The binder covers a patch of a Bacteroidota lipoprotein made mostly of strands and their adjoining loops, where hydrophobic side chains lie among acidic ones and exposed backbone groups. All the structures and binding effects described here come from computation, and none has been measured.

Target sequence: MNNINKTIMFFLSFVLFSCNENLSLNEKDVIKYDYLKPFLISNKTDFEGKHNIDTEDFEFSYEVVNTKRVLNEIDEKAKRESWHKRNLNTNTISYSKEIEIFKSELSLVVVNIKILENDNRIYFEIK

Starting binder: MEELIRKLREIKKELRELFKEIRKAYKKGKKKLAKAFRKRLKKLYKRYKKVKEKYDASGDSDNDEFEDLALEVEIMKTKIHRLLMRLEA

Predicted complex (target, then binder):
Amino acid sequence: MNNINKTIMFFLSFVLFSCNENLSLNEKDVIKYDYLKPFLISNKTDFEGKHNIDTEDFEFSYEVVNTKRVLNEIDEKAKRESWHKRNLNTNTISYSKEIEIFKSELSLVVVNIKILENDNRIYFEIK
Amino acid sequence: MEELIRKLREIKKELRELFKEIRKAYKKGKKKLAKAFRKRLKKLYKRYKKVKEKYDASGDSDNDEFEDLALEVEIMKTKIHRLLMRLEA
């Protein structure tokens, strides 16, 4: 389904179906969140993103040539920006950091990274 | 410890209720409610911080249920801020 069809389905879903709405995001929509910069590496393809406006869940994913190298690059950048890393399991890495989303107040942001076996796509869930 | 966990569950429930109310206001375009919602969030988060301080001062700083609930409270606070920013935009 292309972006035009997704836009039409979004409009129809809002009128005809439940309030569980997902907006398609491109990279420029995500890059405006400066604190996500370590997770948006330069050598990536086929970026896909979703914003569930009913739950405030953000997700994005992209393809890379070398998953291990990119995960190491992400880890180096995240550590440089003081993100706290936690390995949840072999396929899931969690990063957290207190971010000033609202002035004068720090809020915890959690980024979960999921890698599927034999997959060159990296999946990100922003809590 | 059971008392602290009970307080966190209550705070989490109230945060969930607040999130639902803000979502309704957002869908109706009621931007004027944002200031009142932020005030309620601030009060709930202050209650949470007091519970967290008592937990940190206790000798049982490795309680999994407490830690999971505290993480959920922090995540919900972040989501509420994001939603309030959209309401105010």

The binder is a helical minibinder of 89 residues. At the start, helix 1 lies against target D54 to E56, helix 2 reaches target F102, and helix 3 supplies most of the interface. Each round mutates the running best, which is initially this starting design.

## Round 1: R86L

Compared with the running best, the binder carrying R86L shows a predicted loss of affinity. Near the end of helix 3, R86 packs on target H51 and I53, hydrogen bonds to the I53 backbone and forms a salt bridge with E56. Leucine keeps only the H51 contact. Binder Y26 picks up target I53, but that apparently does not repay the lost polar interactions, and arginine stays.

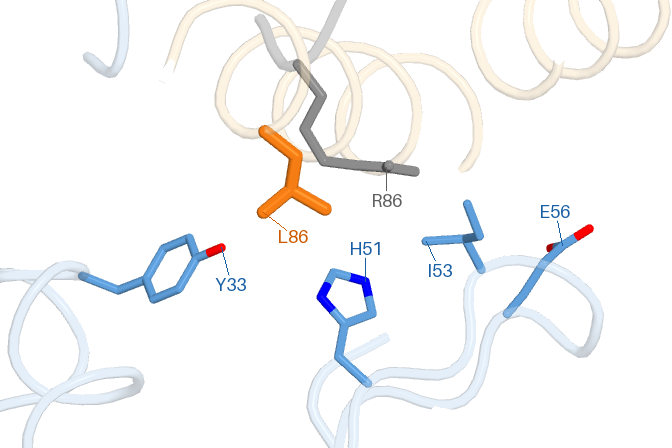
R86L near target H51, I53 and E56, with the old side chain in gray, the new one in orange and target residues in blue. Throughout, dashed lines are the polar contacts of just the one model drawn; some don't hold up in repeat predictions, and the text doesn't count them.

## Round 2: R38Y/R86Y

The R38Y/R86Y variant is predicted to bind neither more strongly nor more weakly than the running best. On helix 2, Y38 keeps arginine's packing on target F102 and adds packing and a hydrogen bond with E105. Y86 gives up target H51 and I53, packs on L12 and E56, and hydrogen bonds to E56 in place of the salt bridge. A gain and a loss may be cancelling. Neither mutation is kept.

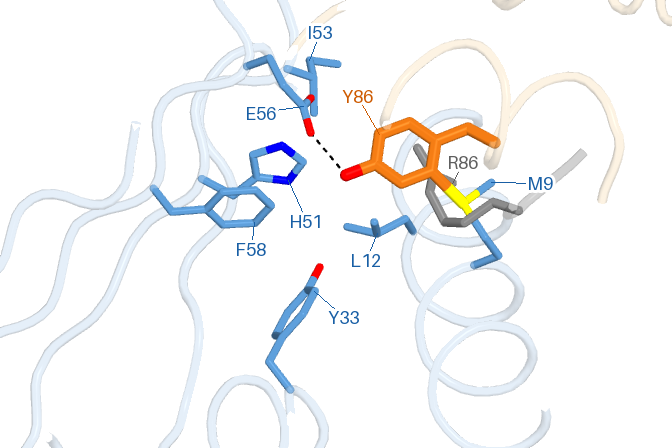
R86Y with target L12, H51, I53 and E56.

## Round 3: R38H

As a result of R38H, predicted affinity rises. Where arginine only packs on target F102, histidine also packs on K103 and hydrogen bonds to E105. A compact, polar ring plausibly fits this loop better. Nearby, binder L84 gains target F102, binder H81 bonds to target S107, and the salt bridge to target E105 passes from binder K77 to K42. R38H joins the running best.

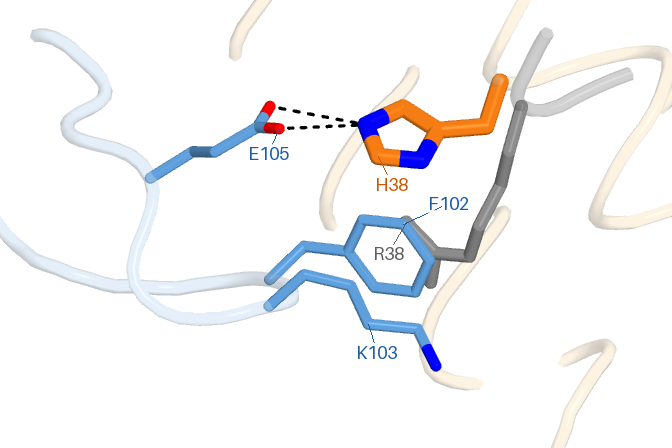
R38H with target F102, K103 and E105.

## Round 4: R82G

Relative to the running best, R82G lowers the computed affinity. R82 reaches from helix 3 to hydrogen bond with the backbone of K127, the target's last residue. Glycine loses that bond and only grazes target E56. It also tends to destabilize helices, which could add to the cost. R82 is retained.

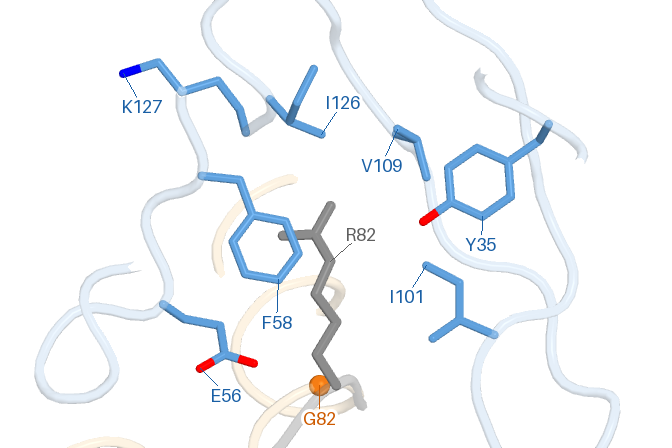
R82G with target E56, F58, I101 and K127.

## Round 5: L71V/L84F

Built from the running best, L71V/L84F is predicted to be the weaker binder. Both positions are on helix 3. L71 has only a faint contact with target L108 and V110, which valine loses, while F84 packs on target F102 as leucine does. Binder H38, H81 and E88 each lose some contact around that target loop, perhaps from crowding by the new ring. The two mutations cannot be separated, and both are dropped.

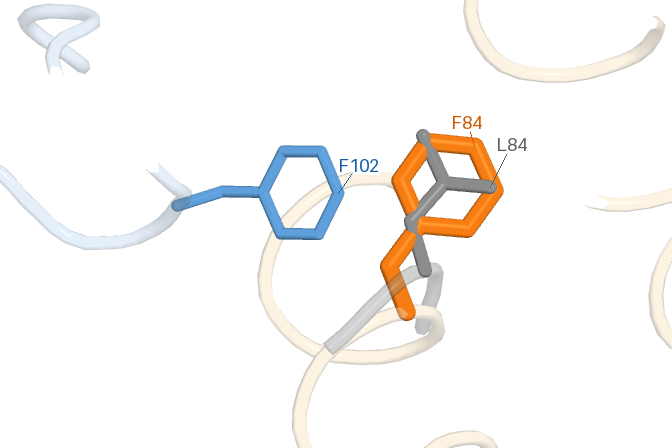
L84F beside target F102.

## Round 6: L83E

With L83E, a large amount of predicted affinity is lost. L83, on helix 3, only brushes target E56, and glutamate makes no steady contact, so direct contacts hardly explain the size of the drop. A likely cause is the negative charge placed beside an acidic stretch of the target. Leucine stays.

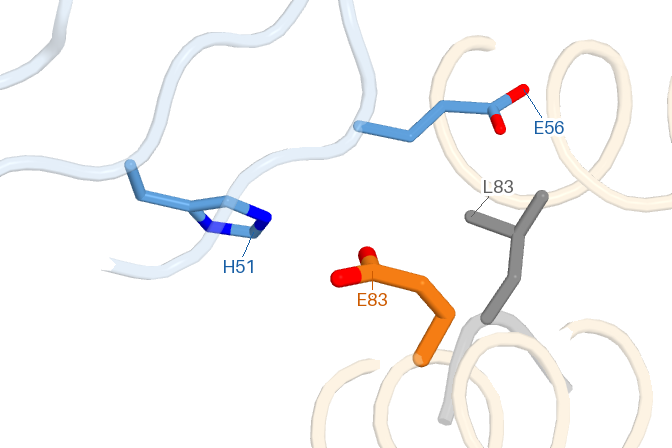
L83E near target H51 and E56.

## Round 7: T78L

Against the running best, the binder carrying T78L shows a large predicted loss of affinity. In the middle of helix 3, T78 packs on target S107 and L108 and hydrogen bonds to the L108 backbone. With leucine, the model cannot place the binder with confidence. A small hydroxyl-bearing residue suits close approach to a strand, whereas leucine is bulkier and has no side chain group to make that bond. T78 is kept.

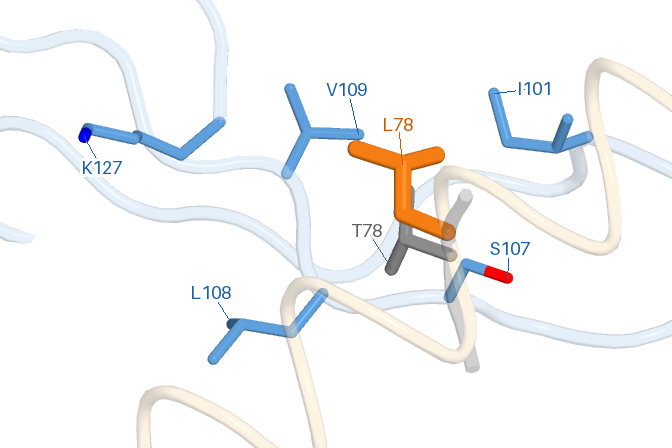
T78L with target S107, L108 and V109.

## Round 8: M85K

The M85K variant is predicted to be a stronger binder than the running best. M85, on helix 3, packs on target I101, while lysine makes only glancing contact with I101 and F102. These contacts do not explain the gain, although extra positive charge could suit the acidic groups on this face. M85K is carried forward alongside R38H.

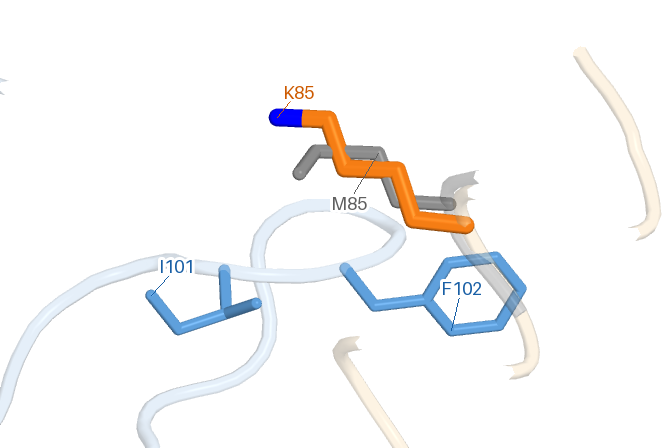
M85K beside target I101 and F102.

## Round 9: H38R/H81N

As a result of H38R/H81N, computed affinity falls sharply. On helix 3, N81 reproduces histidine's packing on target I101 and F102 and its hydrogen bonds to E105 and S107. R38 keeps target F102 and forms a salt bridge with E105, but loses K103. The salt bridges from binder K42 to target E105 and from binder E88 to target K103 also disappear. Since this undoes round 3, position 38 is the likelier culprit, though the pair alone cannot show it. Both are discarded.

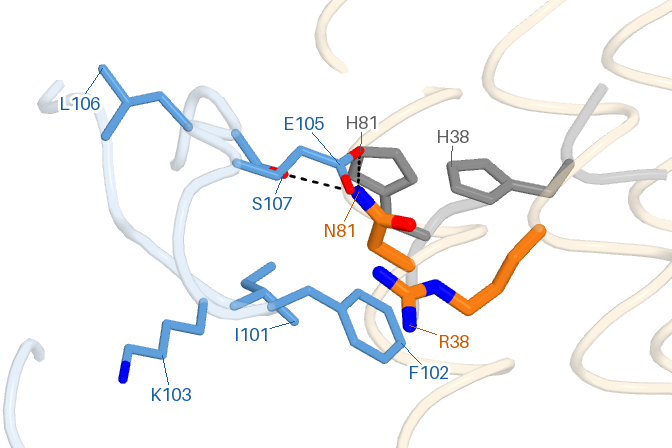
H81N and H38R with target I101, F102, K103, E105 and S107.

## Round 10: R86L

Compared with the running best, which now carries R38H/M85K, R86L gives a predicted loss of affinity. Arginine's packing and backbone hydrogen bond at target I53 go, as does its salt bridge with E56, and leucine merely skims E56. As in round 1, it seems to offer too little in exchange, so R86 remains.

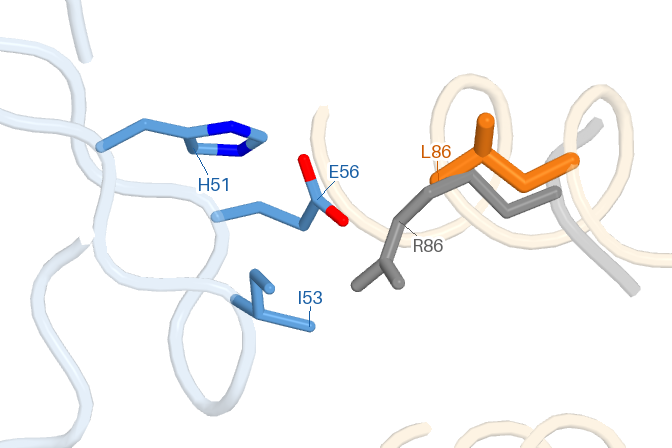
R86L with target H51, I53 and E56.

## Round 11: H81N/E88L

The H81N/E88L variant is modelled as neither stronger nor weaker than the running best. N81 preserves histidine's contacts. At the tip of helix 3, L88 still packs on target F102 but cannot make glutamate's salt bridge with K103. Binder K77 takes over the salt bridge to target E105 from binder K42 and bonds to target S107. The running best is unchanged.

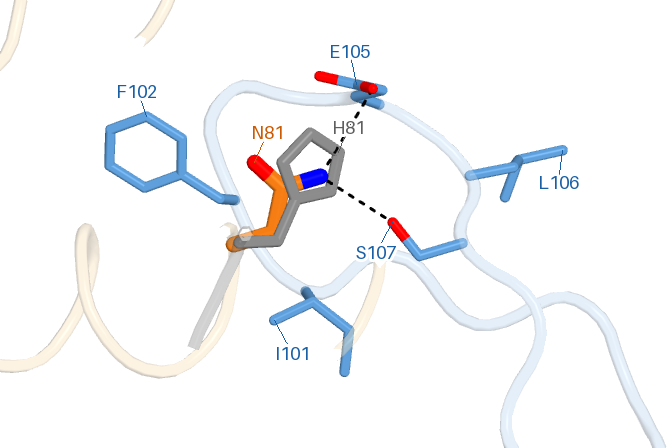
H81N with target I101, F102, E105 and S107.

## Round 12: H81N

With H81N alone, predicted affinity is neither gained nor lost. Asparagine's amide can stand in for histidine's ring nitrogens, and the hydrogen bonds to target E105 and S107 persist, along with packing on I101 and F102. Binder K77 again replaces K42 at target E105. This result points to H38R as the main problem in round 9. H81N is not adopted here.

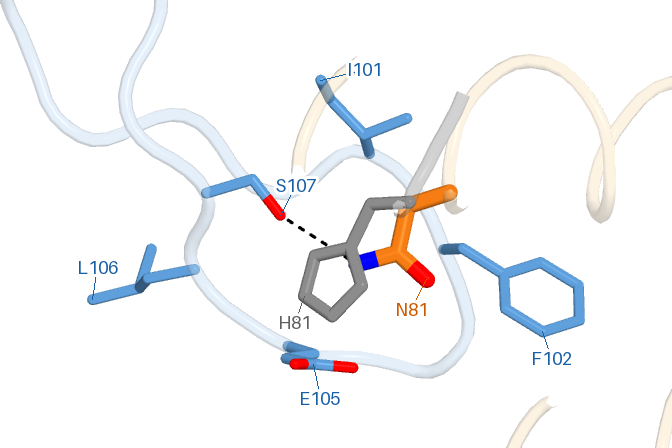
H81N among target I101, F102, E105 and S107.

## Round 13: E88L

Relative to the running best, the binder carrying E88L shows essentially no change in predicted affinity. Leucine keeps the packing on target F102 and loses the salt bridge with K103. Together with round 11, this suggests that the bridge is worth little, as is common for charge pairs at an interface's edge. E88 stays.

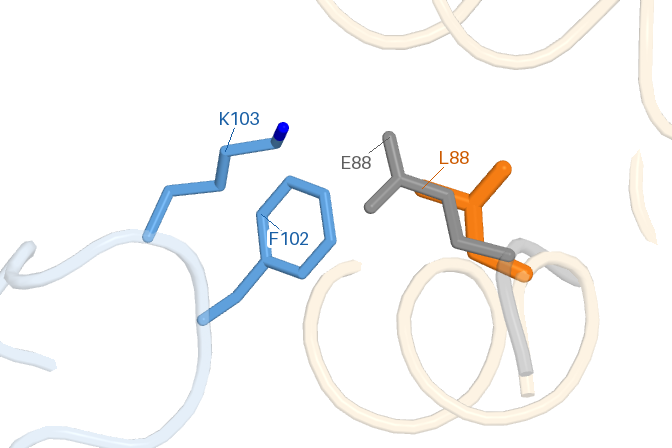
E88L with target F102 and K103.

## Round 14: H81N/R86L

Built from the running best, H81N/R86L is predicted to be the stronger binder. N81 keeps histidine's contacts, while L86 gives up arginine's interactions with target I53 and E56 and only grazes Y33 and H51. Helix 1 fills the vacancy: binder R16 forms a salt bridge with target E56, and binder R23 packs on target I53 and bonds to its backbone.

On the same background, H81N alone is neutral and R86L alone is unfavorable, so the gain belongs to the combination. The pair may let the binder settle differently, with other arginines doing the job of R86. Both mutations are carried forward.

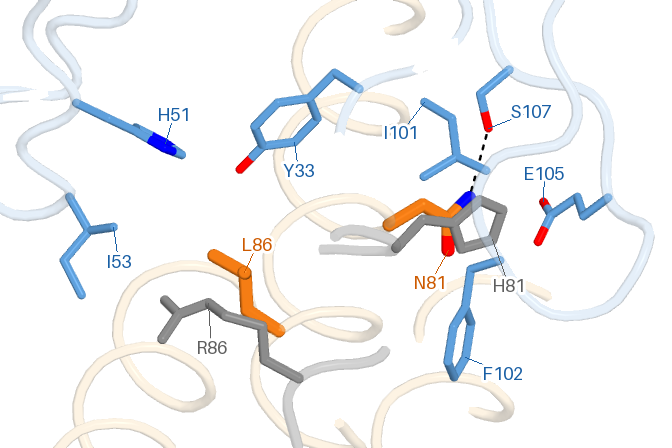
H81N and R86L with target Y33, H51, I53, F102, E105 and S107.

## Round 15: K27S

As a result of K27S, predicted affinity is lost. K27, on helix 1, forms a salt bridge with target D54, whereas the short, neutral serine has no steady partner. The new contacts of binder R16 and R23 with target E56 and I53 vanish too, suggesting that the lysine helps position this helix. K27 is retained.

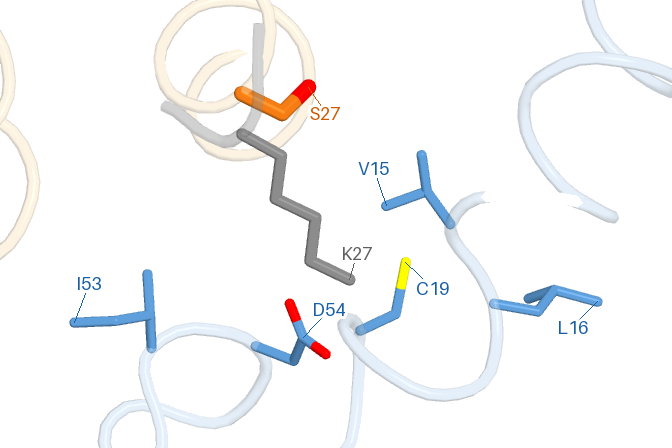
K27S near target I53 and D54.

## Round 16: L84I

Against the running best, L84I produces a large drop in computed affinity. Both side chains pack on target F102, so that contact does not explain it. Isoleucine branches closer to the backbone and may shift how helix 3 sits. Consistent with a wider shift, binder H38 loses target K103, and binder R16 and R23 lose their bonds to target E56 and I53. Leucine stays.

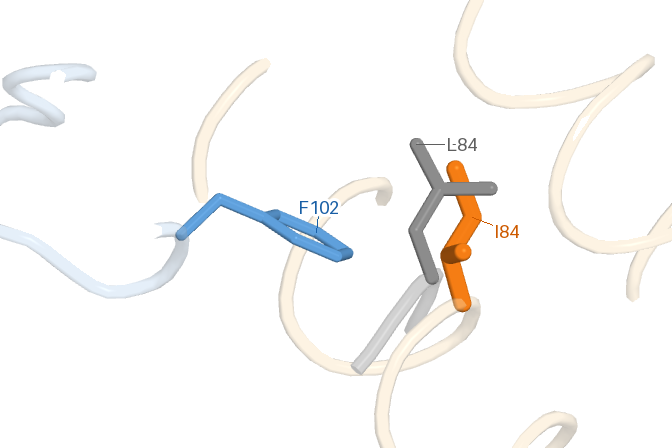
L84I beside target F102.

## Round 17: K77N/L83M

The K77N/L83M variant is predicted to be a much weaker binder than the running best. On helix 3, K77 packs on target E105, forms a salt bridge with it and hydrogen bonds to the L106 backbone. The shorter, uncharged asparagine only brushes target S107. At binder position 83, methionine packs on target E56 instead of I53, and the R16 and R23 contacts from round 14 are lost. Either mutation could be responsible, and neither is kept.

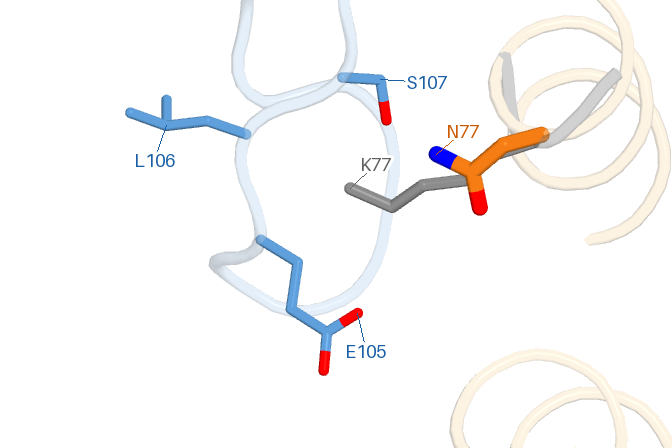
K77N with target E105, L106 and S107.

## Round 18: H38W/R82V

With H38W/R82V, predicted affinity falls a long way. W38 matches histidine's contacts with target F102, K103 and E105. V82 keeps target I101 but loses arginine's packing on F58 and its bond to the K127 backbone. That echoes R82G and suggests that position 82 needs reach and a hydrogen bond donor, though tryptophan's bulk may also contribute. The running best stands.

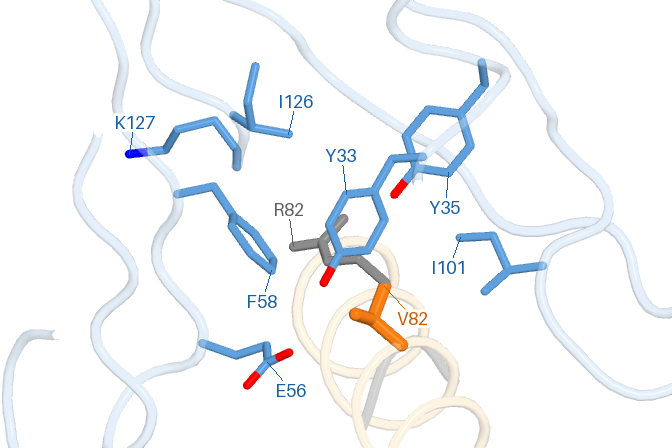
R82V with target F58, I101 and K127.

## Round 19: N81Y

Compared with the running best, the binder carrying N81Y shows a predicted loss of affinity. Tyrosine packs on target I101, F102 and E105 but lacks asparagine's hydrogen bonds to E105 and S107. Binder H38 and K77 also lose their polar links to target E105. The large ring probably disrupts a network that both histidine and asparagine can join. N81 is kept.

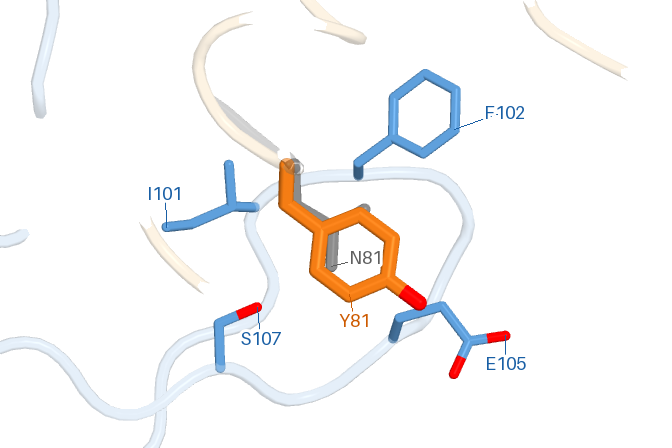
N81Y with target I101, F102, E105 and S107.

## The resulting design

The overall best is the round 14 design, R38H/H81N/M85K/R86L. It is predicted to bind far better than the start, with a confidently modelled interface.

Final binder: MEELIRKLREIKKELRELFKEIRKAYKKGKKKLAKAFHKRLKKLYKRYKKVKEKYDASGDSDNDEFEDLALEVEIMKTKINRLLKLLEA

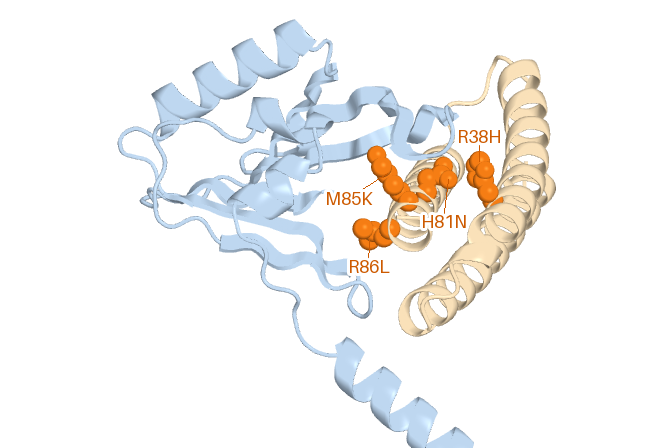
The whole final complex, with the target in pale blue, the binder in pale orange and side chains that differ from the start as orange spheres.

## What this target wants

Along the target stretch from I101 to L108, the predictions favor a close fit with well-placed hydrogen bonds. On the binder, that means threonine at 78 against the target L108 backbone, a compact polar residue at 81 for target E105 and S107, and histidine at 38 and leucine at 84 around target F102. Lysine at binder position 77 also appears useful, although its replacement is only tested in a pair. Position 82 favors a long donor such as arginine, reaching target F58 and the K127 backbone.

At the acidic stretch from target I53 to E56, the predictions favor positive charge and a donor to the I53 backbone. Binder K27 pairs with target D54, while target I53 and E56 are served either by binder R86 or, with N81 and L86 together, by R23 and R16. Lysine is preferred to methionine at binder position 85 for reasons the contacts leave open, and position 88 accepts glutamate or leucine.

In the binder, the predictions argue against an acid at 83, leucine at 78, tyrosine at 81, isoleucine at 84, short side chains at 27 or 82, a return to arginine at 38, and removing R86 when nothing takes over its partners.